The starting design was an 88-residue helical minibinder, modelled against an RBBP9/YdeN family alpha/beta hydrolase from the Rhizobium/Agrobacterium group.

Target sequence: MFPTLILPGLNGSPEGHWQRHWARDGADALVVEQEDWSCPVLDDWQAELDRALSQVEGAFLVAHSLGCLLAASYANRAAAHKIRGALLVAPCSLAVTLRLHPCMIEFGEEPLQRLSFPSLVVGSLNDPYMSLPDLERHVRSWGSELMTIGFAGHINIASGFGHWAEGYRIFERLIRSAGQPRSLSQRVLPATRAGAQTSL

Starting binder sequence: MEDYIDLSDPASQRRFVELLLDPEVRKDPEALIELMRELLEAFGFDPEDIDRVAEIIRSTDDPDKFDALINLTGDKELLREYLDSVIN

All structures and binding effects were computed, and none was measured experimentally.

Binder residues I5, Q13, V17, L39 and F43 gathered around F151 in a target loop. From binder helix 1, R14 reached target E136 and T148, while L21 rested on target P133. Binder N71 and T73 in helix 5, with L78 in helix 6, lay along the target loop spanning N126 to S131. All mutations were made in the binder, each variant being built on and compared with the best design so far, termed the parent sequence.

## Variant 1

T73→S and G74→D altered helix 5, where T73 hydrogen-bonded to target N126 and G74 grazed target N126, P128 and G153. Predicted affinity decreased sharply relative to the parent sequence. No reliable binding arrangement emerged. An aspartate may not have fitted where glycine approached the target loops, although the serine could also have contributed.

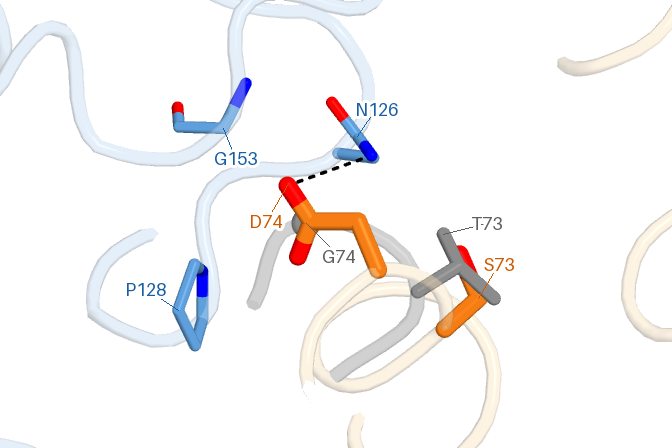
G74→D and T73→S are shown near target N126, P128 and G153, with old side chains in gray, new ones in orange and target residues in blue. Throughout, dashed lines are the polar contacts of just the one model drawn; some don't hold up in repeat predictions, and the text doesn't count them.

## Variant 2

E18→K and A68→Q changed residues with no consistent target contact, and L78→M replaced a leucine lying against target P128 and Y129. After these mutations, the binder was expected to lose affinity. It shifted position, and M78 touched target L100 and P128 but not Y129. The longer, more flexible side chain may have seated helix 6 differently, though its effect was not isolated.

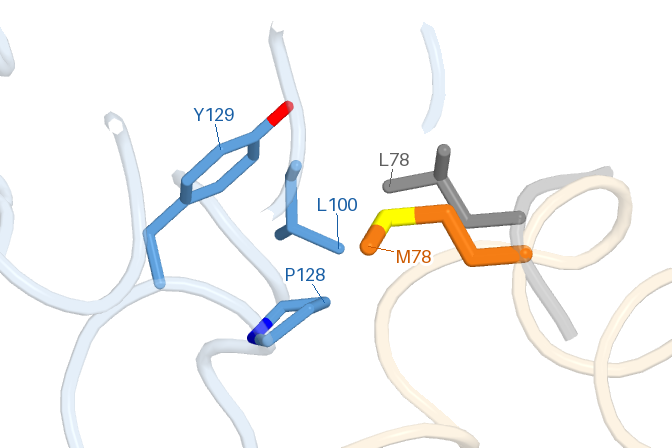
L78→M is shown with target L100, P128 and Y129.

## Variant 3

G74→Y and L78→F placed aromatic rings at the glycine near target N126 and the leucine on target P128 and Y129. Relative to the parent sequence, modelled binding deteriorated greatly. The binder could not be placed with confidence, plausibly because the added bulk held it away from this loop.

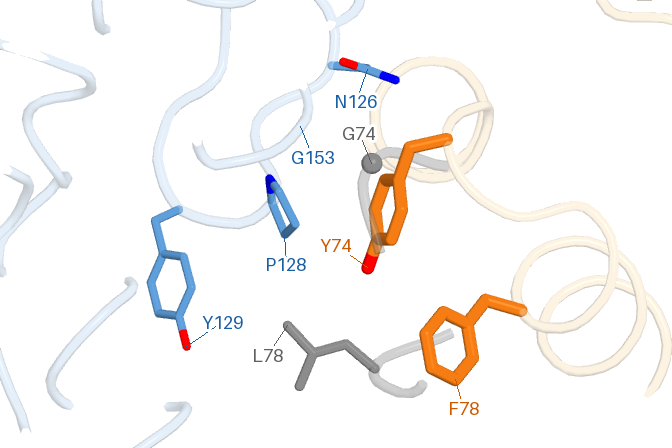
G74→Y and L78→F are shown with target N126, P128, Y129 and G153.

## Variant 4

Here R14→E and T73→V were examined. R14 had formed a salt bridge with target E136 and a hydrogen bond with target T148, while T73 had bonded to target N126. Predicted binding was severely diminished, and no dependable complex formed. Glutamate would probably be repelled by target E136, and valine lacks threonine's hydrogen-bonding hydroxyl.

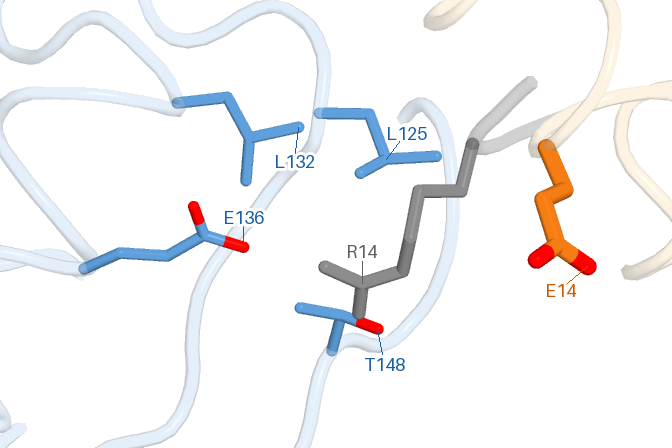
R14→E is overlaid on the earlier design's pose, beside target L125, L132, E136 and T148.

## Variant 5

F43→T replaced a helix 3 ring that contacted target F151, and D75→R reversed the charge of a loop residue skimming target P128 and A158. The computed result was much poorer binding, with no well-defined placement. A polar threonine may have suited target F151 badly, or the long arginine may have disturbed the approach to the target loops.

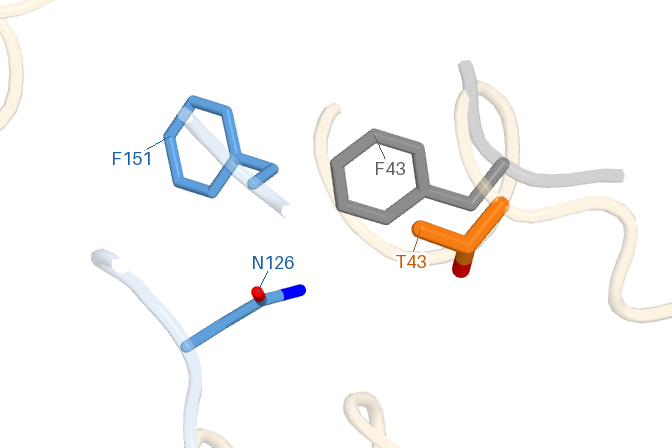
F43→T is overlaid on the earlier design's pose, beside target N126 and F151.

## Variant 6

R14→Y and L21→F changed the helix 1 residues that engaged target E136 and T148, and target P133, respectively. Modelled in complex with the target, this variant appeared to be a stronger binder and became the parent sequence.

Y14 lay against target L125, L132 and T148 and hydrogen-bonded to target E136, while F21 covered target S131, L132 and P133. Binder V17 also reached target L125. Broader nonpolar packing probably outweighed two apparent costs: binder T73 lost a hydrogen bond to target N126, and binder E18 now sat near the similarly charged target E136.

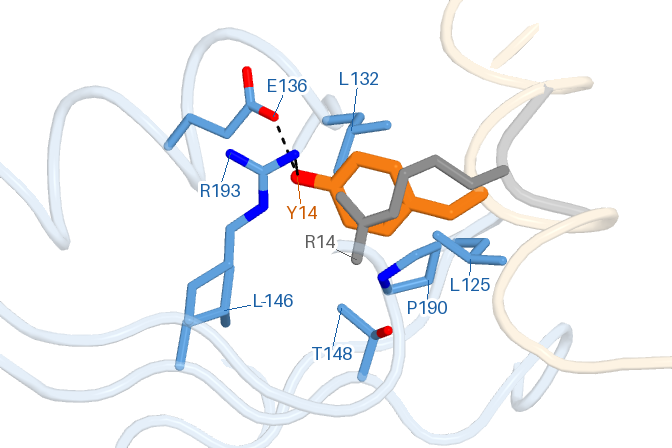
R14→Y is shown with target residues including L125, L132, E136 and T148.

## Variant 7

L7→F, Y14→M and N71→T altered a loop leucine brushing target F151, the newly packed tyrosine, and an asparagine on target P128 and S131. Predicted affinity fell far below that of the parent sequence. F7 met target F151, but M14 made no lasting contact, T71 kept only target S131, and binder V17 left target L125 and L132. The added ring seemingly could not compensate for the loosening of helix 1.

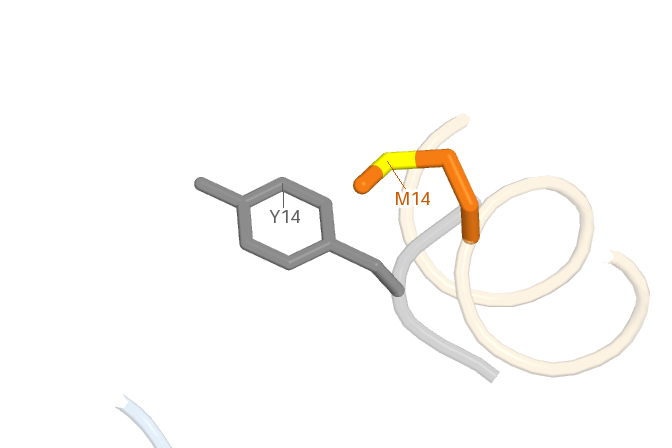
Y14→M is shown with the old binder overlaid on the new pose and no target residue near enough to draw.

## Variant 8

P10→E replaced a helix 1 proline that had no stable target contact, and E18→K reversed the negative charge beside target E136. With these mutations, the binder showed a predicted gain in affinity, and both were carried forward.

E10 settled against target T148 and I149. K18 lay along target L132 and E136, forming a salt bridge with the latter. Both the added contact and the switch from repulsion to attraction could have helped. E18→K had made no such bridge in variant 2, whose sequence still contained R14, so its role probably depended on its neighbours.

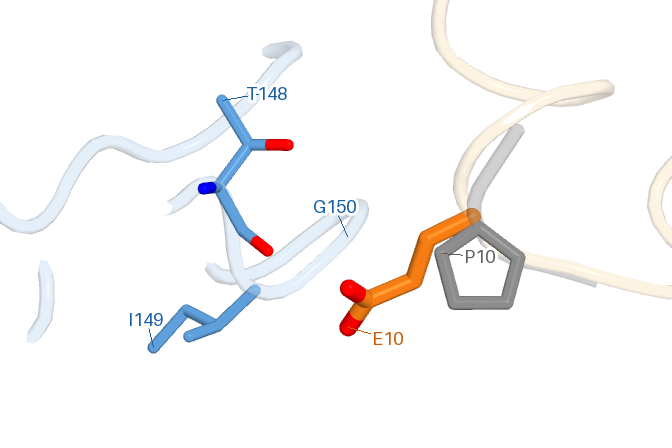
P10→E is shown with target T148, I149 and G150.

## Variant 9

F21→Y added a hydroxyl to the ring on target S131 and P133, and L78→F enlarged the residue on target P128 and Y129. Computed binding deteriorated relative to the parent sequence. Both new side chains kept the same partners, so the contacts did not explain the decline.

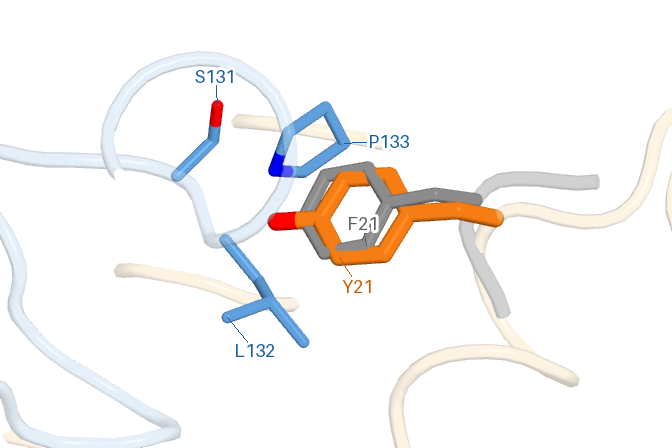
F21→Y is shown with target S131, L132 and P133.

## Variant 10

This variant combined E10→L, Y14→E and L78→V. On the target, E10 had touched T148 and I149, Y14 had spanned L125, L132, E136 and T148, and L78 had met P128 and Y129. Predicted binding was greatly diminished.

L10 retained only target T148. E14 touched target L125 and hydrogen-bonded to target T148, but left target L132 and E136, and V78 made no consistent contact. Thinner packing at all three sites, together with an acid in the vicinity of target E136, was the likely cause.

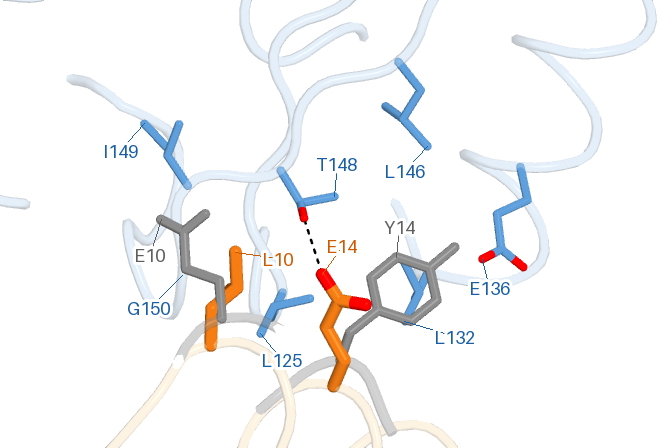
Y14→E and E10→L are shown with target residues including L125, L132, E136, T148 and I149.

## Variant 11

V53→L changed a helix 4 residue outside the interface, and G74→N replaced the glycine whose backbone now hydrogen-bonded to that of target N126. The outcome was much poorer predicted binding. L53 stayed out of contact, and N74 made its own hydrogen bonds to target N126. However, binder T73 lost its backbone bond to that residue, and binder N71 and L78 left target S131 and P128, respectively. Accommodating a side chain at position 74 apparently displaced its neighbours.

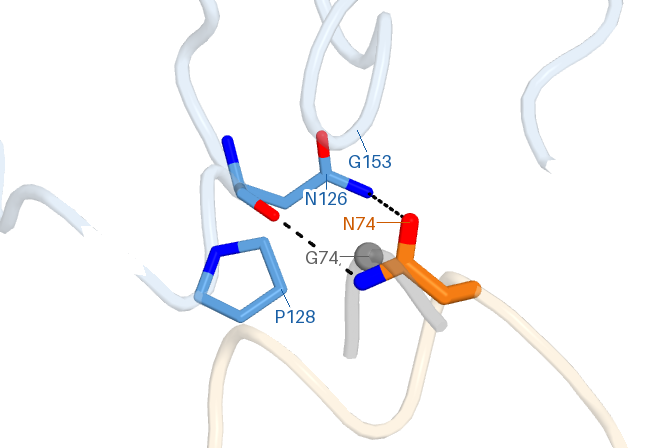
G74→N is shown with target N126, P128 and G153.

## Variant 12

L7→V, E10→H and F21→H changed a loop residue without stable contact, the glutamate on target T148 and I149, and the ring on target S131 and P133. In the modelled complex, the variant appeared to be a weaker binder.

The binder shifted, leaving V7 grazing target T148, H10 on target I149 and G150, and H21 on target P133 alone. Binder Y14 and K18 lost packing against target T148 and E136, respectively. The two polar histidines may have supported helix 1 less well.

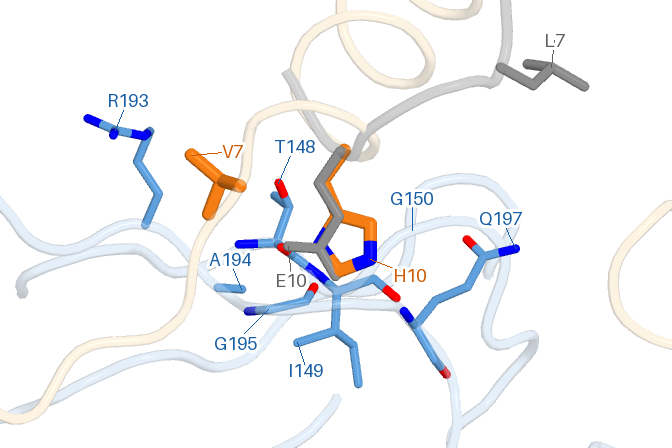
E10→H and L7→V are shown with target residues including T148, I149 and G150.

## Variant 13

Y14→L removed the ring reaching target L125, L132, E136 and T148, and G74→P replaced the glycine bonded to target N126. Computed affinity decreased steeply. L14 kept only target L125 and L132, and P74 pressed against target N126 and P128 without the backbone bond. Binder T73 also lost its backbone bond, and binder K18 and L78 lost packing. Proline has no amide hydrogen and restricts the backbone, so it probably disrupted this close fit, alongside any cost of losing tyrosine.

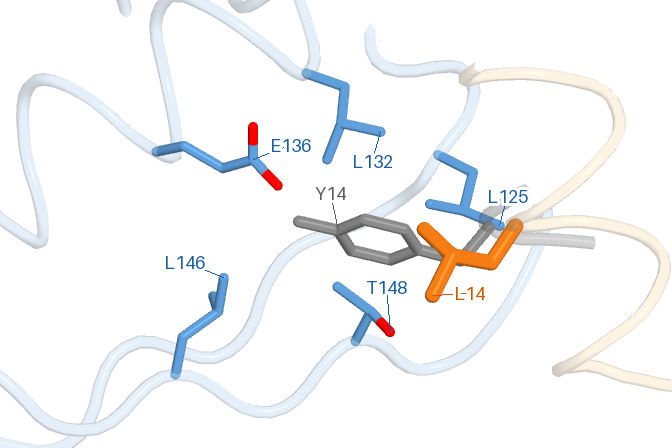
Y14→L is shown with target L125, L132, E136, L146 and T148.

## Variant 14

F16→H and S85→E altered residues lacking regular target contact, and F43→V shortened a side chain on target F151. After these mutations, the binder was predicted to gain affinity, and the variant became the parent sequence.

V43 still met target F151, H16 and E85 remained off the interface, and binder T73 regained a hydrogen bond to target N126. Valine resembles the threonine of variant 5 in shape but is nonpolar, which may better suit an aromatic partner. Neither variant isolated position 43, however.

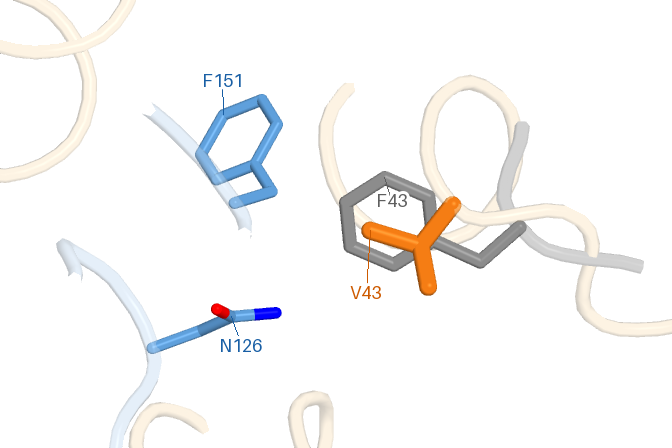
F43→V is shown with target N126 and F151.

## Variant 15

Y14→F and K18→E removed a hydrogen bond donor and a salt bridge partner of target E136, while L78→M replaced the leucine on target P128. Predicted binding persisted essentially unchanged, and the parent sequence was retained.

F14 preserved the packing on target L125, L132 and T148, and M78 added target L100. E18 sat near the like charge of target E136, and binder E10 lost hold of target T148. Ring packing may have mattered more than the polar bonds, or the methionine may have offset their loss.

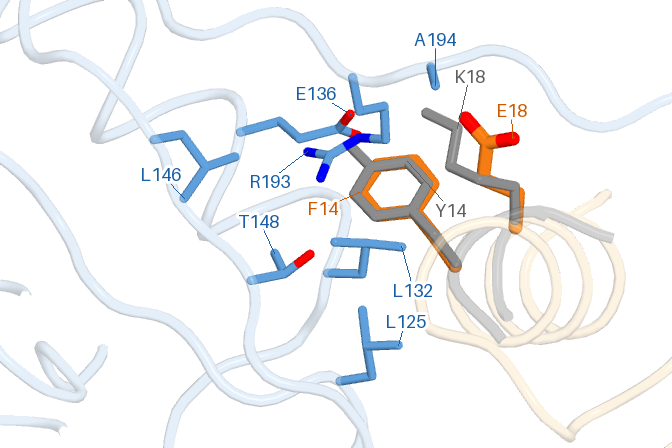
Y14→F and K18→E are shown with target residues including L125, L132, E136 and T148.

## Variant 16

Here E10→Q and Q13→F were examined. E10 had hydrogen-bonded to target T148 and touched target I149, while Q13 had rested on target F151. Modelled binding was diminished. The binder moved, with Q10 contacting target I149 and bonding to the backbone of target G150, and F13 remaining on target F151. Losing the link to target T148 or fitting in a larger ring may have unsettled helix 1.

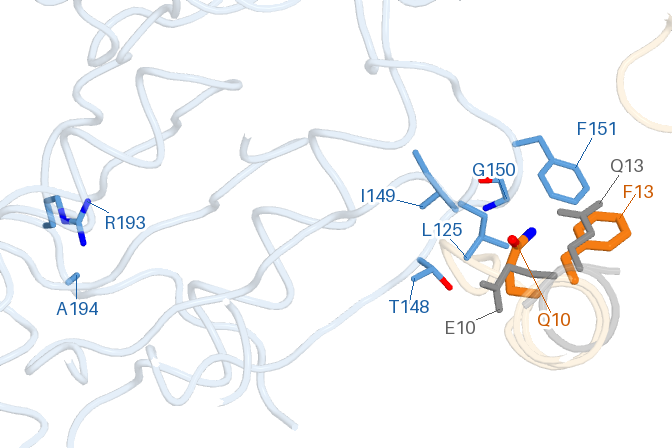
E10→Q and Q13→F are shown with target residues including T148, I149, G150 and F151.

## Variant 17

I5→L changed a loop residue no longer in steady contact, and Y14→R restored arginine in place of the ring on target L125, L132 and T148. Overall, predicted binding was about the same, and neither mutation was kept. L5 stayed off the interface. R14 touched target L125 and formed a salt bridge with target E136, while binder K18 lost its packing on target L132 and E136. Charge pairing plausibly compensated for the reduced packing.

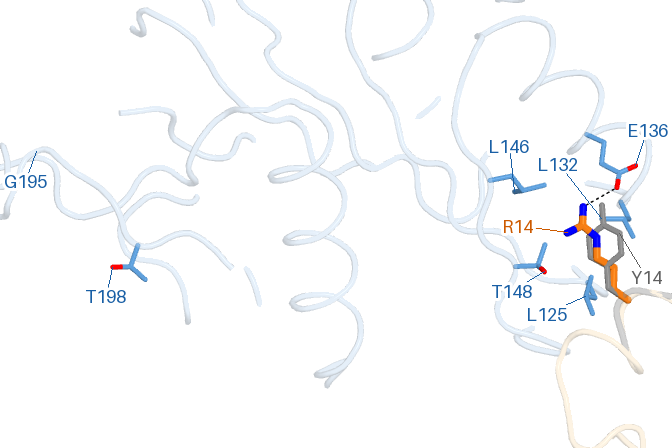
Y14→R is shown with target residues including L125, L132, E136 and T148.

## Variant 18

Y14→K, F21→E and L39→I replaced the tyrosine bonded to target E136, the ring on target S131 and P133, and a leucine on target F151. As modelled, the variant appeared to be a far weaker binder.

K14 touched only target L125, without arginine's salt bridge, and E21 kept only target P133. I39 stayed on target F151, whose backbone gained a hydrogen bond from binder Q13. Exchanging two rings for charged side chains probably sacrificed too much nonpolar contact.

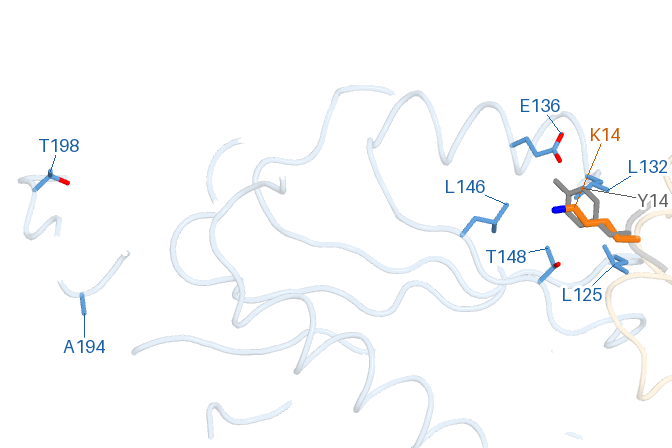
Y14→K is shown with target residues including L125, L132, E136 and T148.

## Resulting design and target preferences

Variant 14 was the best design overall and was predicted to bind far better than the start. It carried P10→E, R14→Y, F16→H, E18→K, L21→F, F43→V and S85→E, and its interface was modelled with confidence.

Final binder sequence: MEDYIDLSDEASQYRHVKLLFDPEVRKDPEALIELMRELLEAVGFDPEDIDRVAEIIRSTDDPDKFDALINLTGDKELLREYLDEVIN

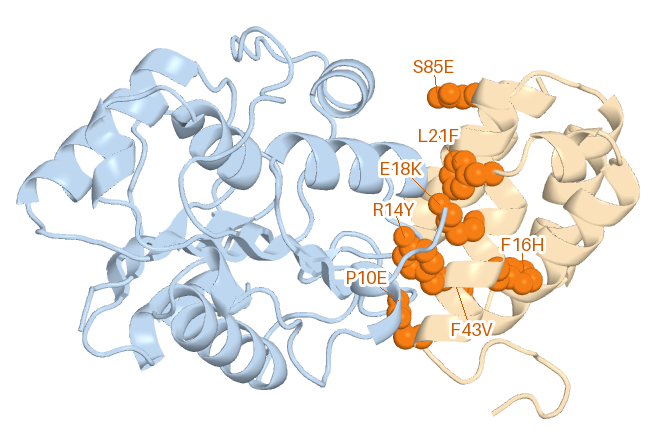
The final complex is shown with the target in pale blue, the binder in pale orange and the side chains that differ from the start as orange spheres.

Because every variant combined mutations, preferences at single positions remained inferences. Along binder helix 1, the predictions favored an aromatic ring at position 14 over target L125, L132 and T148. Arginine paired with target E136 was comparable in a later background, whereas variants with methionine, leucine, glutamate or lysine there fared much worse. They also favored phenylalanine over more polar residues at position 21, against target S131 and P133, and glutamate at position 10, beside target T148 and I149. Lysine at position 18 complemented target E136 but did not appear essential.

Elsewhere, the predictions favored surrounding target F151 with binder Q13 and the nonpolar L39 and V43. Along the target loop from N126 to S131, they favored binder N71, a hydrogen-bonding T73, glycine at position 74 and leucine at position 78, where methionine gave mixed results. The changes to avoid, on this evidence, were an acid at position 14, phenylalanine or valine at position 78, and above all a side chain at position 74, where every replacement tried accompanied a large predicted loss of binding.